The target was the DUF3617 domain-containing protein from Henriciella.

Target sequence: MRLKTLAAATALTLFLGGTAAAQGLSVQPGEWRTESRMTGTMQAQGMSMNLPGQTHSSTQCISEEDATFSPDQLAEDGCTTSNVQSTDDSISFDLTCTQQGATINGSMKVSASDGGKTVDGTMNLNGSVPGGGKLDMKGDFSGSHVGACSS

Starting minibinder sequence: GKEKRKKKRKKLEKEFEKPMEVQIDFIREQFPGEEELQEDFIFLVKLFFKRFIIFLNYFSVSN

Predicted complex (target, then binder):
Amino acid sequence: MRLKTLAAATALTLFLGGTAAAQGLSVQPGEWRTESRMTGTMQAQGMSMNLPGQTHSSTQCISEEDATFSPDQLAEDGCTTSNVQSTDDSISFDLTCTQQGATINGSMKVSASDGGKTVDGTMNLNGSVPGGGKLDMKGDFSGSHVGACSS
Amino acid sequence: GKEKRKKKRKKLEKEFEKPMEVQIDFIREQFPGEEELQEDFIFLVKLFFKRFIIFLNYFSVSN
């Protein structure tokens, strides 16, 4: 891509004209309480079994700089994002990763409500390895803005 | 930003160490004698946690 000077402006201009705000999800900055849940299923050798369910709670401080979610943050370490679709209060996209012979496909959805004071999100991830093992994992989270950051 | 996000990410990684170890230990108890299969599943679980932590990091704490 010797195209730093190409002014891909032709395609970018068409894209920027309608959709720049569609690439992110905004939430209210401040202190947030979140809860997440992880489940999964392993398949191998003609068997299917559930991984242990896990839950986790955390308190976060979201700065104004960090109050807009963008899928680009997930596009690293052999992963790419695609099929980004957003509305004023939701975003969804697909994730594809290839590492060490493993093939990973996933999807993510996040919704904000209550004026950006509540979020719910889901990540689904399906992985396979050359030896025939398959893993399906799901992570859900929900969060609520609880006030100004205390620290 | 970017340094604050890295610090928040490391905090989340510490918080998820024990949940991840639970999955790894469970996998090692399955499929006796199938060490390559166990390691494959462990790799996939680690990748899931890495992606999920980055996903949560938008809503993680800052100092």
């Amino acid at each position: 891509m010797r195209l730093k000077t190409l002014a891909a402006a032709t395609a970018l201009t068409l894209f920027l004209g309608g959709t720049a705000a569609a690439q992110g999800l905004s939430v209210q900055p401040g202190e947030w309480r979140t809860e997440s849940r992880m489940t999964g299923t392993m398949q191998a050798q003609g068997m299917s079994m559930n991984l242990p369910g896990q839950t986790h709670s955390s308190t976060q401080c979201i700065s104004e700089e960090d109050a807009t979610f963008s899928p680009d943050q997930l596009a690293e370490d052999g992963c790419t994002t695609s099929n980004v679709q957003s509305t004023d209060d939701s975003i969804s996209f697909d994730l594809t990763c290839t590492q060490q012979g493993a093939t990973i496909n996933g999807s993510m959805k996040v919704s904000a409500s209550d004026g950006g004071k509540t979020v719910d999100g889901t990540m689904n991830l399906n992985g396979s390895v050359p030896g025939g093992g398959k893993l399906d994992m799901k992570g859900d989270f929900s969060g609520s803005h609880v006030g100004a950051c205390s620290s | 930003g970017k340094e604050k996000r890295k610090k928040k990410r490391k905090k989340l990684e510490k918080e998820f160490e024990k949940p991840m170890e639970v999955q790894i230990d469970f996998i090692r108890e399955q499929f006796p004698g199938e060490e390559e299969l166990q390691e494959d599943f462990i790799f996939l679980v680690k990748l899931f946690f890495k992606r999920f932590i980055i996903f949560l990091n938008y809503f993680s704490v800052s100092n």

All structures and binding effects were computed, not measured.

Here is what Phe41Tyr/Phe52Glu/Leu56Arg did to the binder: it lowered predicted affinity. On the second helix, Tyr41 kept its neighbors and added backbone hydrogen bonds. Glu52, however, lost target Ser36, Met123 and Gly139, and Arg56 traded target Phe141 for hydrogen bonds. Placing charges against this largely nonpolar surface probably cost more than the bonds returned.

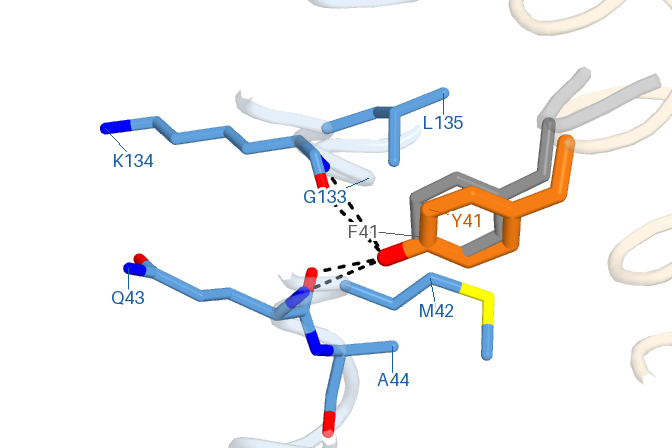
Phe41Tyr near target Met42, Gln43 and Lys134, with the old side chain gray, the new one orange and target residues blue. The close-ups each come from a single predicted structure, whose polar contacts are dashed; the text counts only contacts that most of the models share.

For Lys8Met/Phe49Trp, the computed call was improved binding, and this variant became the baseline. On the first helix, Met8 gave up a salt bridge to target Asp66 and settled against target Gln60. Trp49 kept target Met38 while its larger ring also reached Gln54. Either added contact could have explained the gain.

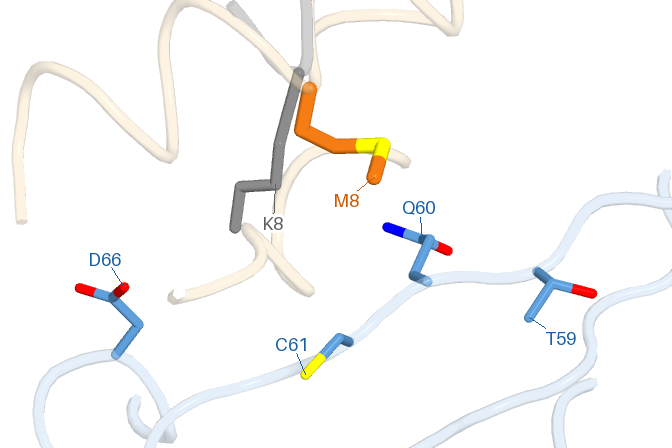
Lys8Met near target Gln60 and Asp66.

Predicted binding after Gln23Met/Phe41Ala/Phe59Ile was weaker. Met23 gained nonpolar contacts but could not keep glutamine's hydrogen bond to the target Pro52 backbone. Ala41 retained only target Met42, vacating Ala44 and the Gly133–Leu135 stretch, a plausible cost. Ile59 still met target Phe141.

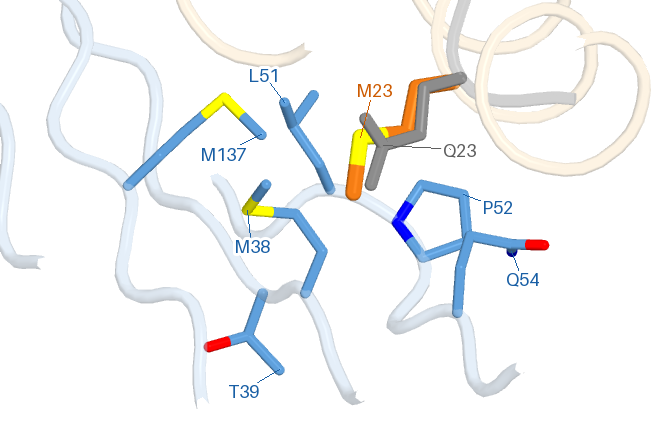
Gln23Met near target Met38, Pro52 and Gln54.

According to the prediction, Arg51Phe/Tyr58Phe bound about as well as the baseline and was not kept. Position 51 lost its salt bridge to target Asp77 and its backbone hydrogen bonds, and the binder shifted. Phe51 lay against target Cys97, Ile104 and Met137, and Phe58 reached target Leu74 and Phe93. Nonpolar burial may have offset the polar losses.

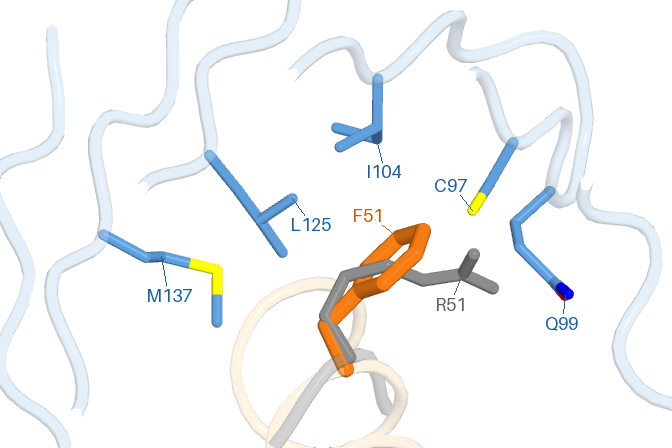
Arg51Phe near target Cys97, Ile104 and Met137, with the old binder laid onto the new pose.

In the modelled complex, Phe26Tyr/Tyr58Phe was roughly affinity-neutral, leaving the baseline in place. Tyr26 stayed against target Met42, Leu51 and Pro52 and added a hydrogen bond to the Asn50 backbone. Phe58 only grazed target Phe69, where tyrosine had rested. These effects were either small or cancelled out.

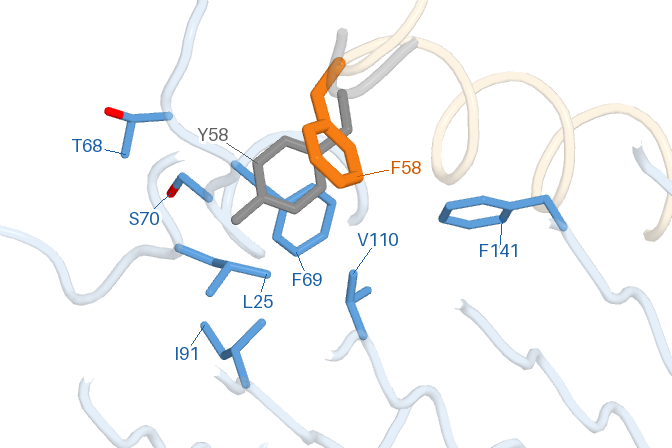
Tyr58Phe near target Thr68, Phe69 and Phe141.

In the Phe43Glu/Phe59Val variant, the binder's predicted hold was essentially unchanged, and neither change was retained. Glu43 let go of target Gln99, Gln100 and Ala102. Val59 lost target Val27, Ile62 and Val119 but kept Phe141 and gained Phe69. Both rings appeared dispensable here, despite their contacts.

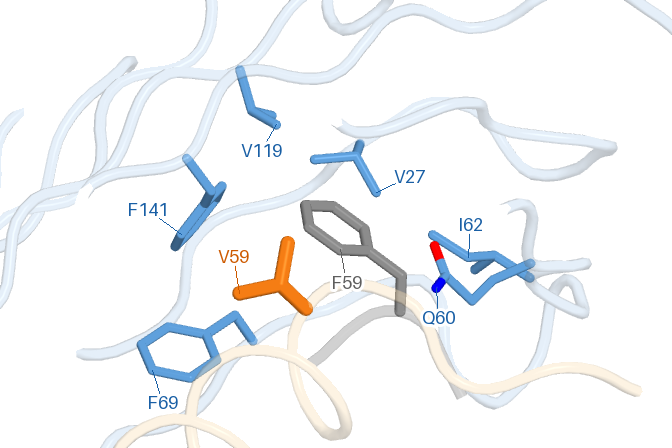
Phe59Val near target Phe69, Val119 and Phe141.

Glu15Thr/Lys50Asn lowered predicted affinity. The shorter Thr15 still touched target His56 but no longer hydrogen-bonded to it, and neutral Asn50 lost the salt bridge to target Asp77. Binder Lys11 also lost its bond to the target Thr59 backbone. Both sites seemed suited to long, charged side chains, though their effects were not separated.

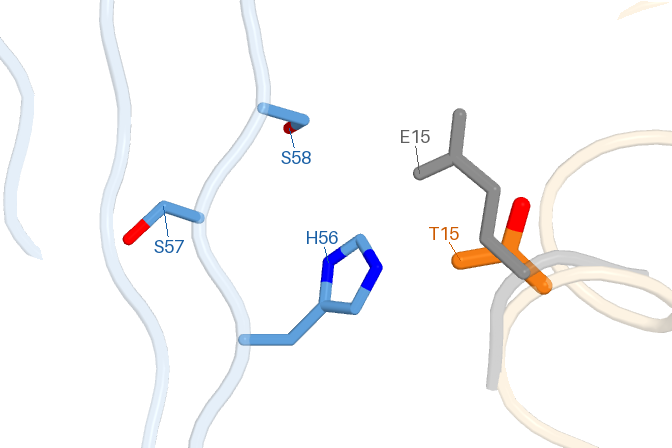
Glu15Thr near target His56 and Ser58.

The computed call on Phe59Leu/Val61Thr was little change, so the baseline stood. Leu59 touched fewer residues than phenylalanine but remained against target Phe141 and met Val110, again suggesting that an aliphatic side chain could serve. Position 61, in the binder's tail, only brushed the target either way.

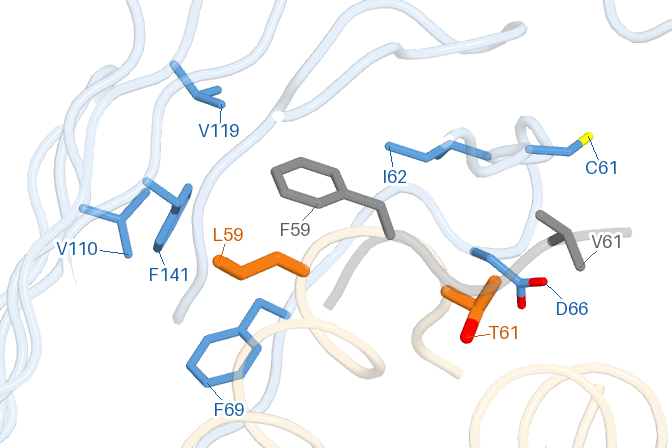
Phe59Leu/Val61Thr near target Asp66, Val110 and Phe141.

Binding after Gln23Ile/Leu44Met was predicted to be weaker. Met44 preserved leucine's contacts with target Gly127, Val129 and Leu135 and added Ser128. Ile23 kept its neighbors but, like methionine earlier, lacked the hydrogen bond to the target Pro52 backbone, making that loss a reasonable suspect.

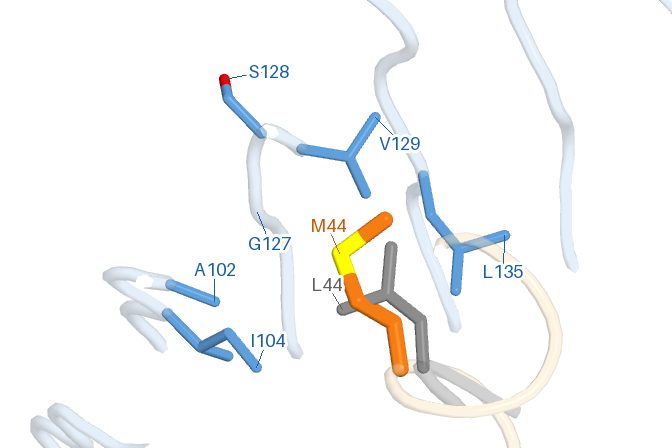
Leu44Met near target Gly127, Val129 and Leu135.

By the prediction, Gln30Lys/Phe48Leu/Asn57Ala bound better than the baseline and replaced it. Lys30 stayed against target Met49, and position 57 had scarcely any contact to lose. Leu48 kept target Leu125 and Met137 while exchanging a patch around Met38 and Met123 for Ile104, Gly127 and Leu135. Binder Lys11 and Glu15 also gained hydrogen bonds to target Ser58. Leucine may have fitted the nonpolar surface better, but no variant isolated it.

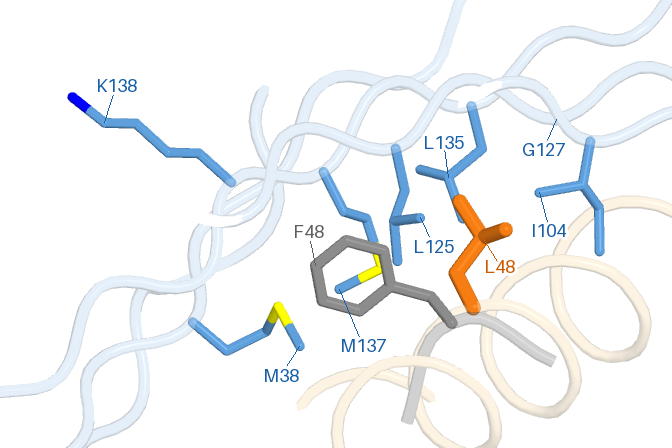
Phe48Leu near target Ile104, Leu125, Leu135 and Met137.

For the modelled complex, Lys11Asn/Trp49Val/Arg51Lys was affinity-reducing. Asn11 lost the hydrogen bonds to target Ser58 and Thr59, and Val49 no longer reached target Gln54. Lys51 kept the positive charge but not arginine's salt bridge to target Asp77. All three side chains were shorter, so lost reach was a likely cause.

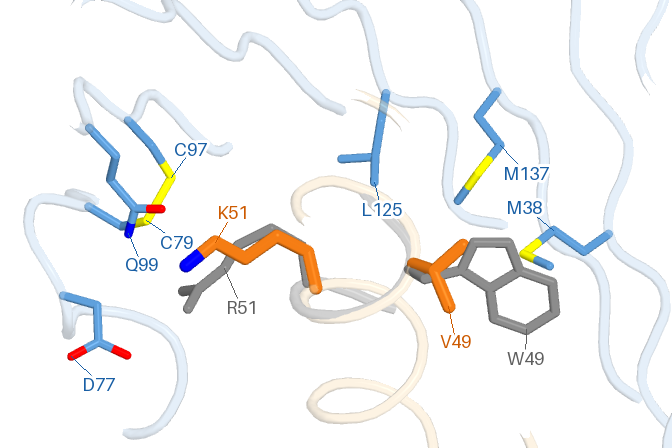
Arg51Lys/Trp49Val near target Met38, Asp77 and Met137.

With Leu48Ile/Arg51Tyr/Val61Leu, the binder's computed hold was weaker. Ile48 lost target Gly127, while Leu61 stayed against target Asp66. Tyr51 replaced the salt bridge to target Asp77 with a hydrogen bond to Gln99 and contacts with Leu95 and Cys97. Since phenylalanine had been tolerated there in a shifted pose, the lost bridge was not a sufficient explanation.

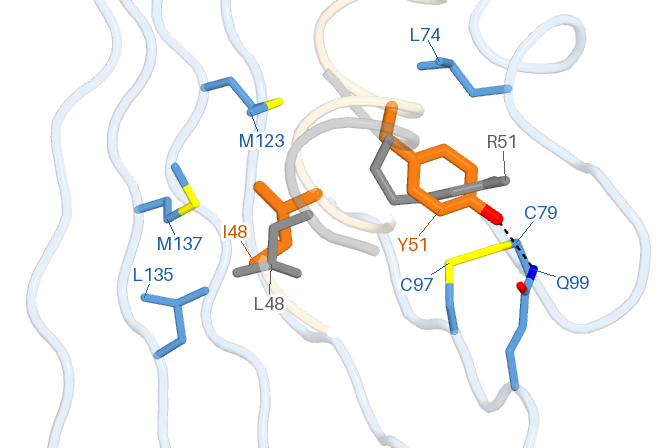
Arg51Tyr/Leu48Ile near target Cys79, Gln99 and Leu135.

Lys11Glu/Gln23Phe/Val45Leu reduced the binder's predicted affinity. Glu11 lost its hold on target Ser58 and Thr59, and Phe23 could not make glutamine's bonds to the target Met38 and Pro52 backbones. Leu45 simply kept target Leu135. The missing hydrogen bonds offered the likeliest explanation.

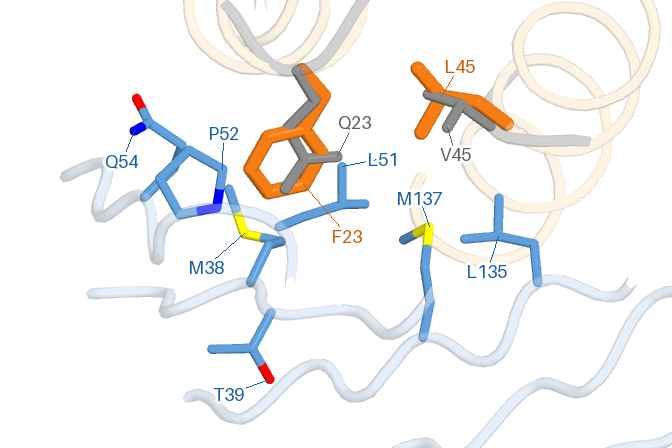
Gln23Phe/Val45Leu near target Met38, Pro52 and Leu135.

For Pro19Arg/Lys30Asn/Phe43Leu, the computed call was weakened binding. Arg19 added a hydrogen bond to the target Thr55 backbone, Asn30 kept target Met49, and Leu43 lost target Ala102 and Val129. Because glutamate had been tolerated at 43, the accompanying loss of bonds from binder Lys11 and Glu15 to target Ser58 may have mattered more.

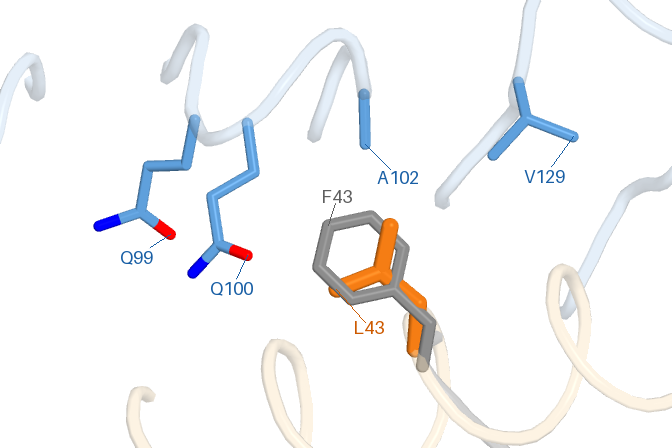
Phe43Leu near target Gln100, Ala102 and Val129.

Predicted binding after Arg9Asp/Ile27Pro/Leu48Phe was far weaker, and the binder could not be placed reliably enough to read new contacts. Arg9 had only skimmed target Asp77, and phenylalanine at 48 had been accommodated in earlier baselines. Ile27 had rested against target Met42 and Leu51. Proline, lacking a backbone NH, may have disrupted the first helix there.

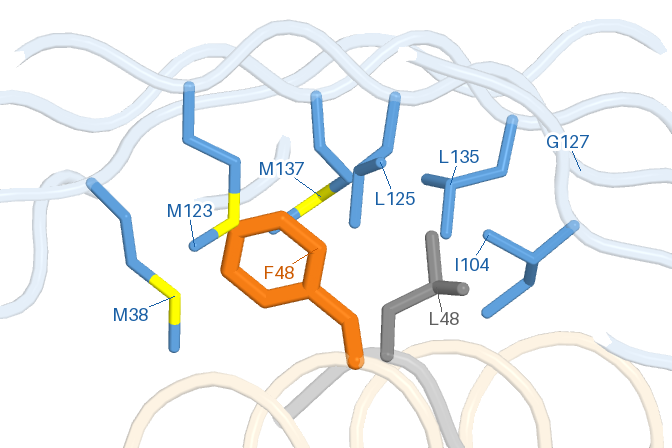
Leu48Phe near target Ile104, Leu125 and Met137.

According to the prediction, Phe41Leu/Phe59Ile bound worse than the baseline. Leu41 made only glancing contact where phenylalanine had covered target Met42, Gln43, Ala44 and Gly133. Ile59 kept target Phe69 and Phe141 but lost Leu25, Val110 and Val119. Earlier tolerance of valine and leucine at 59 pointed toward position 41 as the cause.

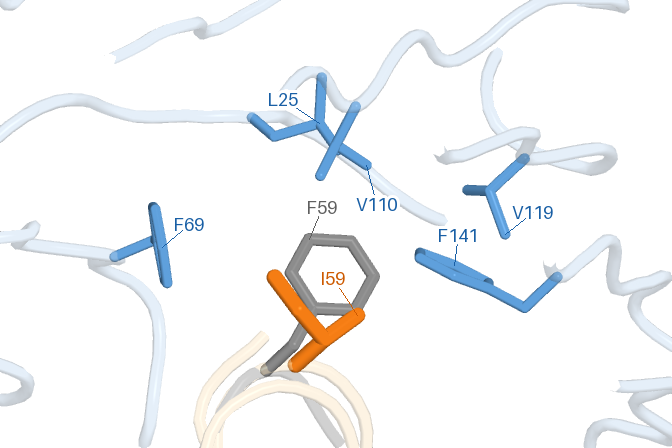
Phe59Ile near target Phe69, Val110 and Phe141.

The best design combined Lys8Met/Phe49Trp with Gln30Lys/Phe48Leu/Asn57Ala. It was predicted to bind far better than the start, with a confidently modelled interface.

Final sequence: GKEKRKKMRKKLEKEFEKPMEVQIDFIREKFPGEEELQEDFIFLVKLLWKRFIIFLAYFSVSN

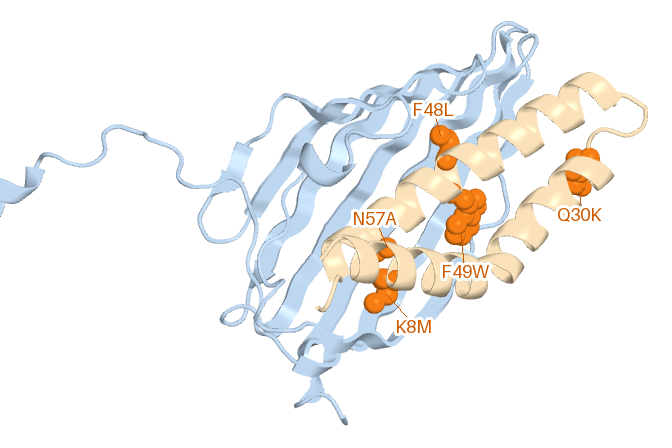
The whole final complex, with the target pale blue, the binder pale orange and side chains that differ from the start as orange spheres.

The predictions favored a nonpolar second helix laid across the target's strands, although changes always came in groups and single-position preferences remained inferences. That binder face carried Phe41 against target Met42 and Ala44, Leu44 and Leu48 against target Leu135, Trp49 and Phe52 against target Met38, and Phe55 and Leu56 against target Phe141. On the first helix, Phe26 and Ile27 covered target Met42 and Leu51.

Around this core, the predictions favored long polar side chains: binder Lys11 and Glu15 for the target His56–Thr59 strand, Gln23 for exposed target backbone, and Lys50 and Arg51 near target Asp77. Binder positions 26 and 58 accepted either phenylalanine or tyrosine, 43 accepted glutamate, and 59 accepted valine or leucine. The predictions weighed against variants that shrank Phe41, put charges at 52 and 56, made Gln23 nonpolar, shortened Lys11 or Glu15, or placed proline at 27.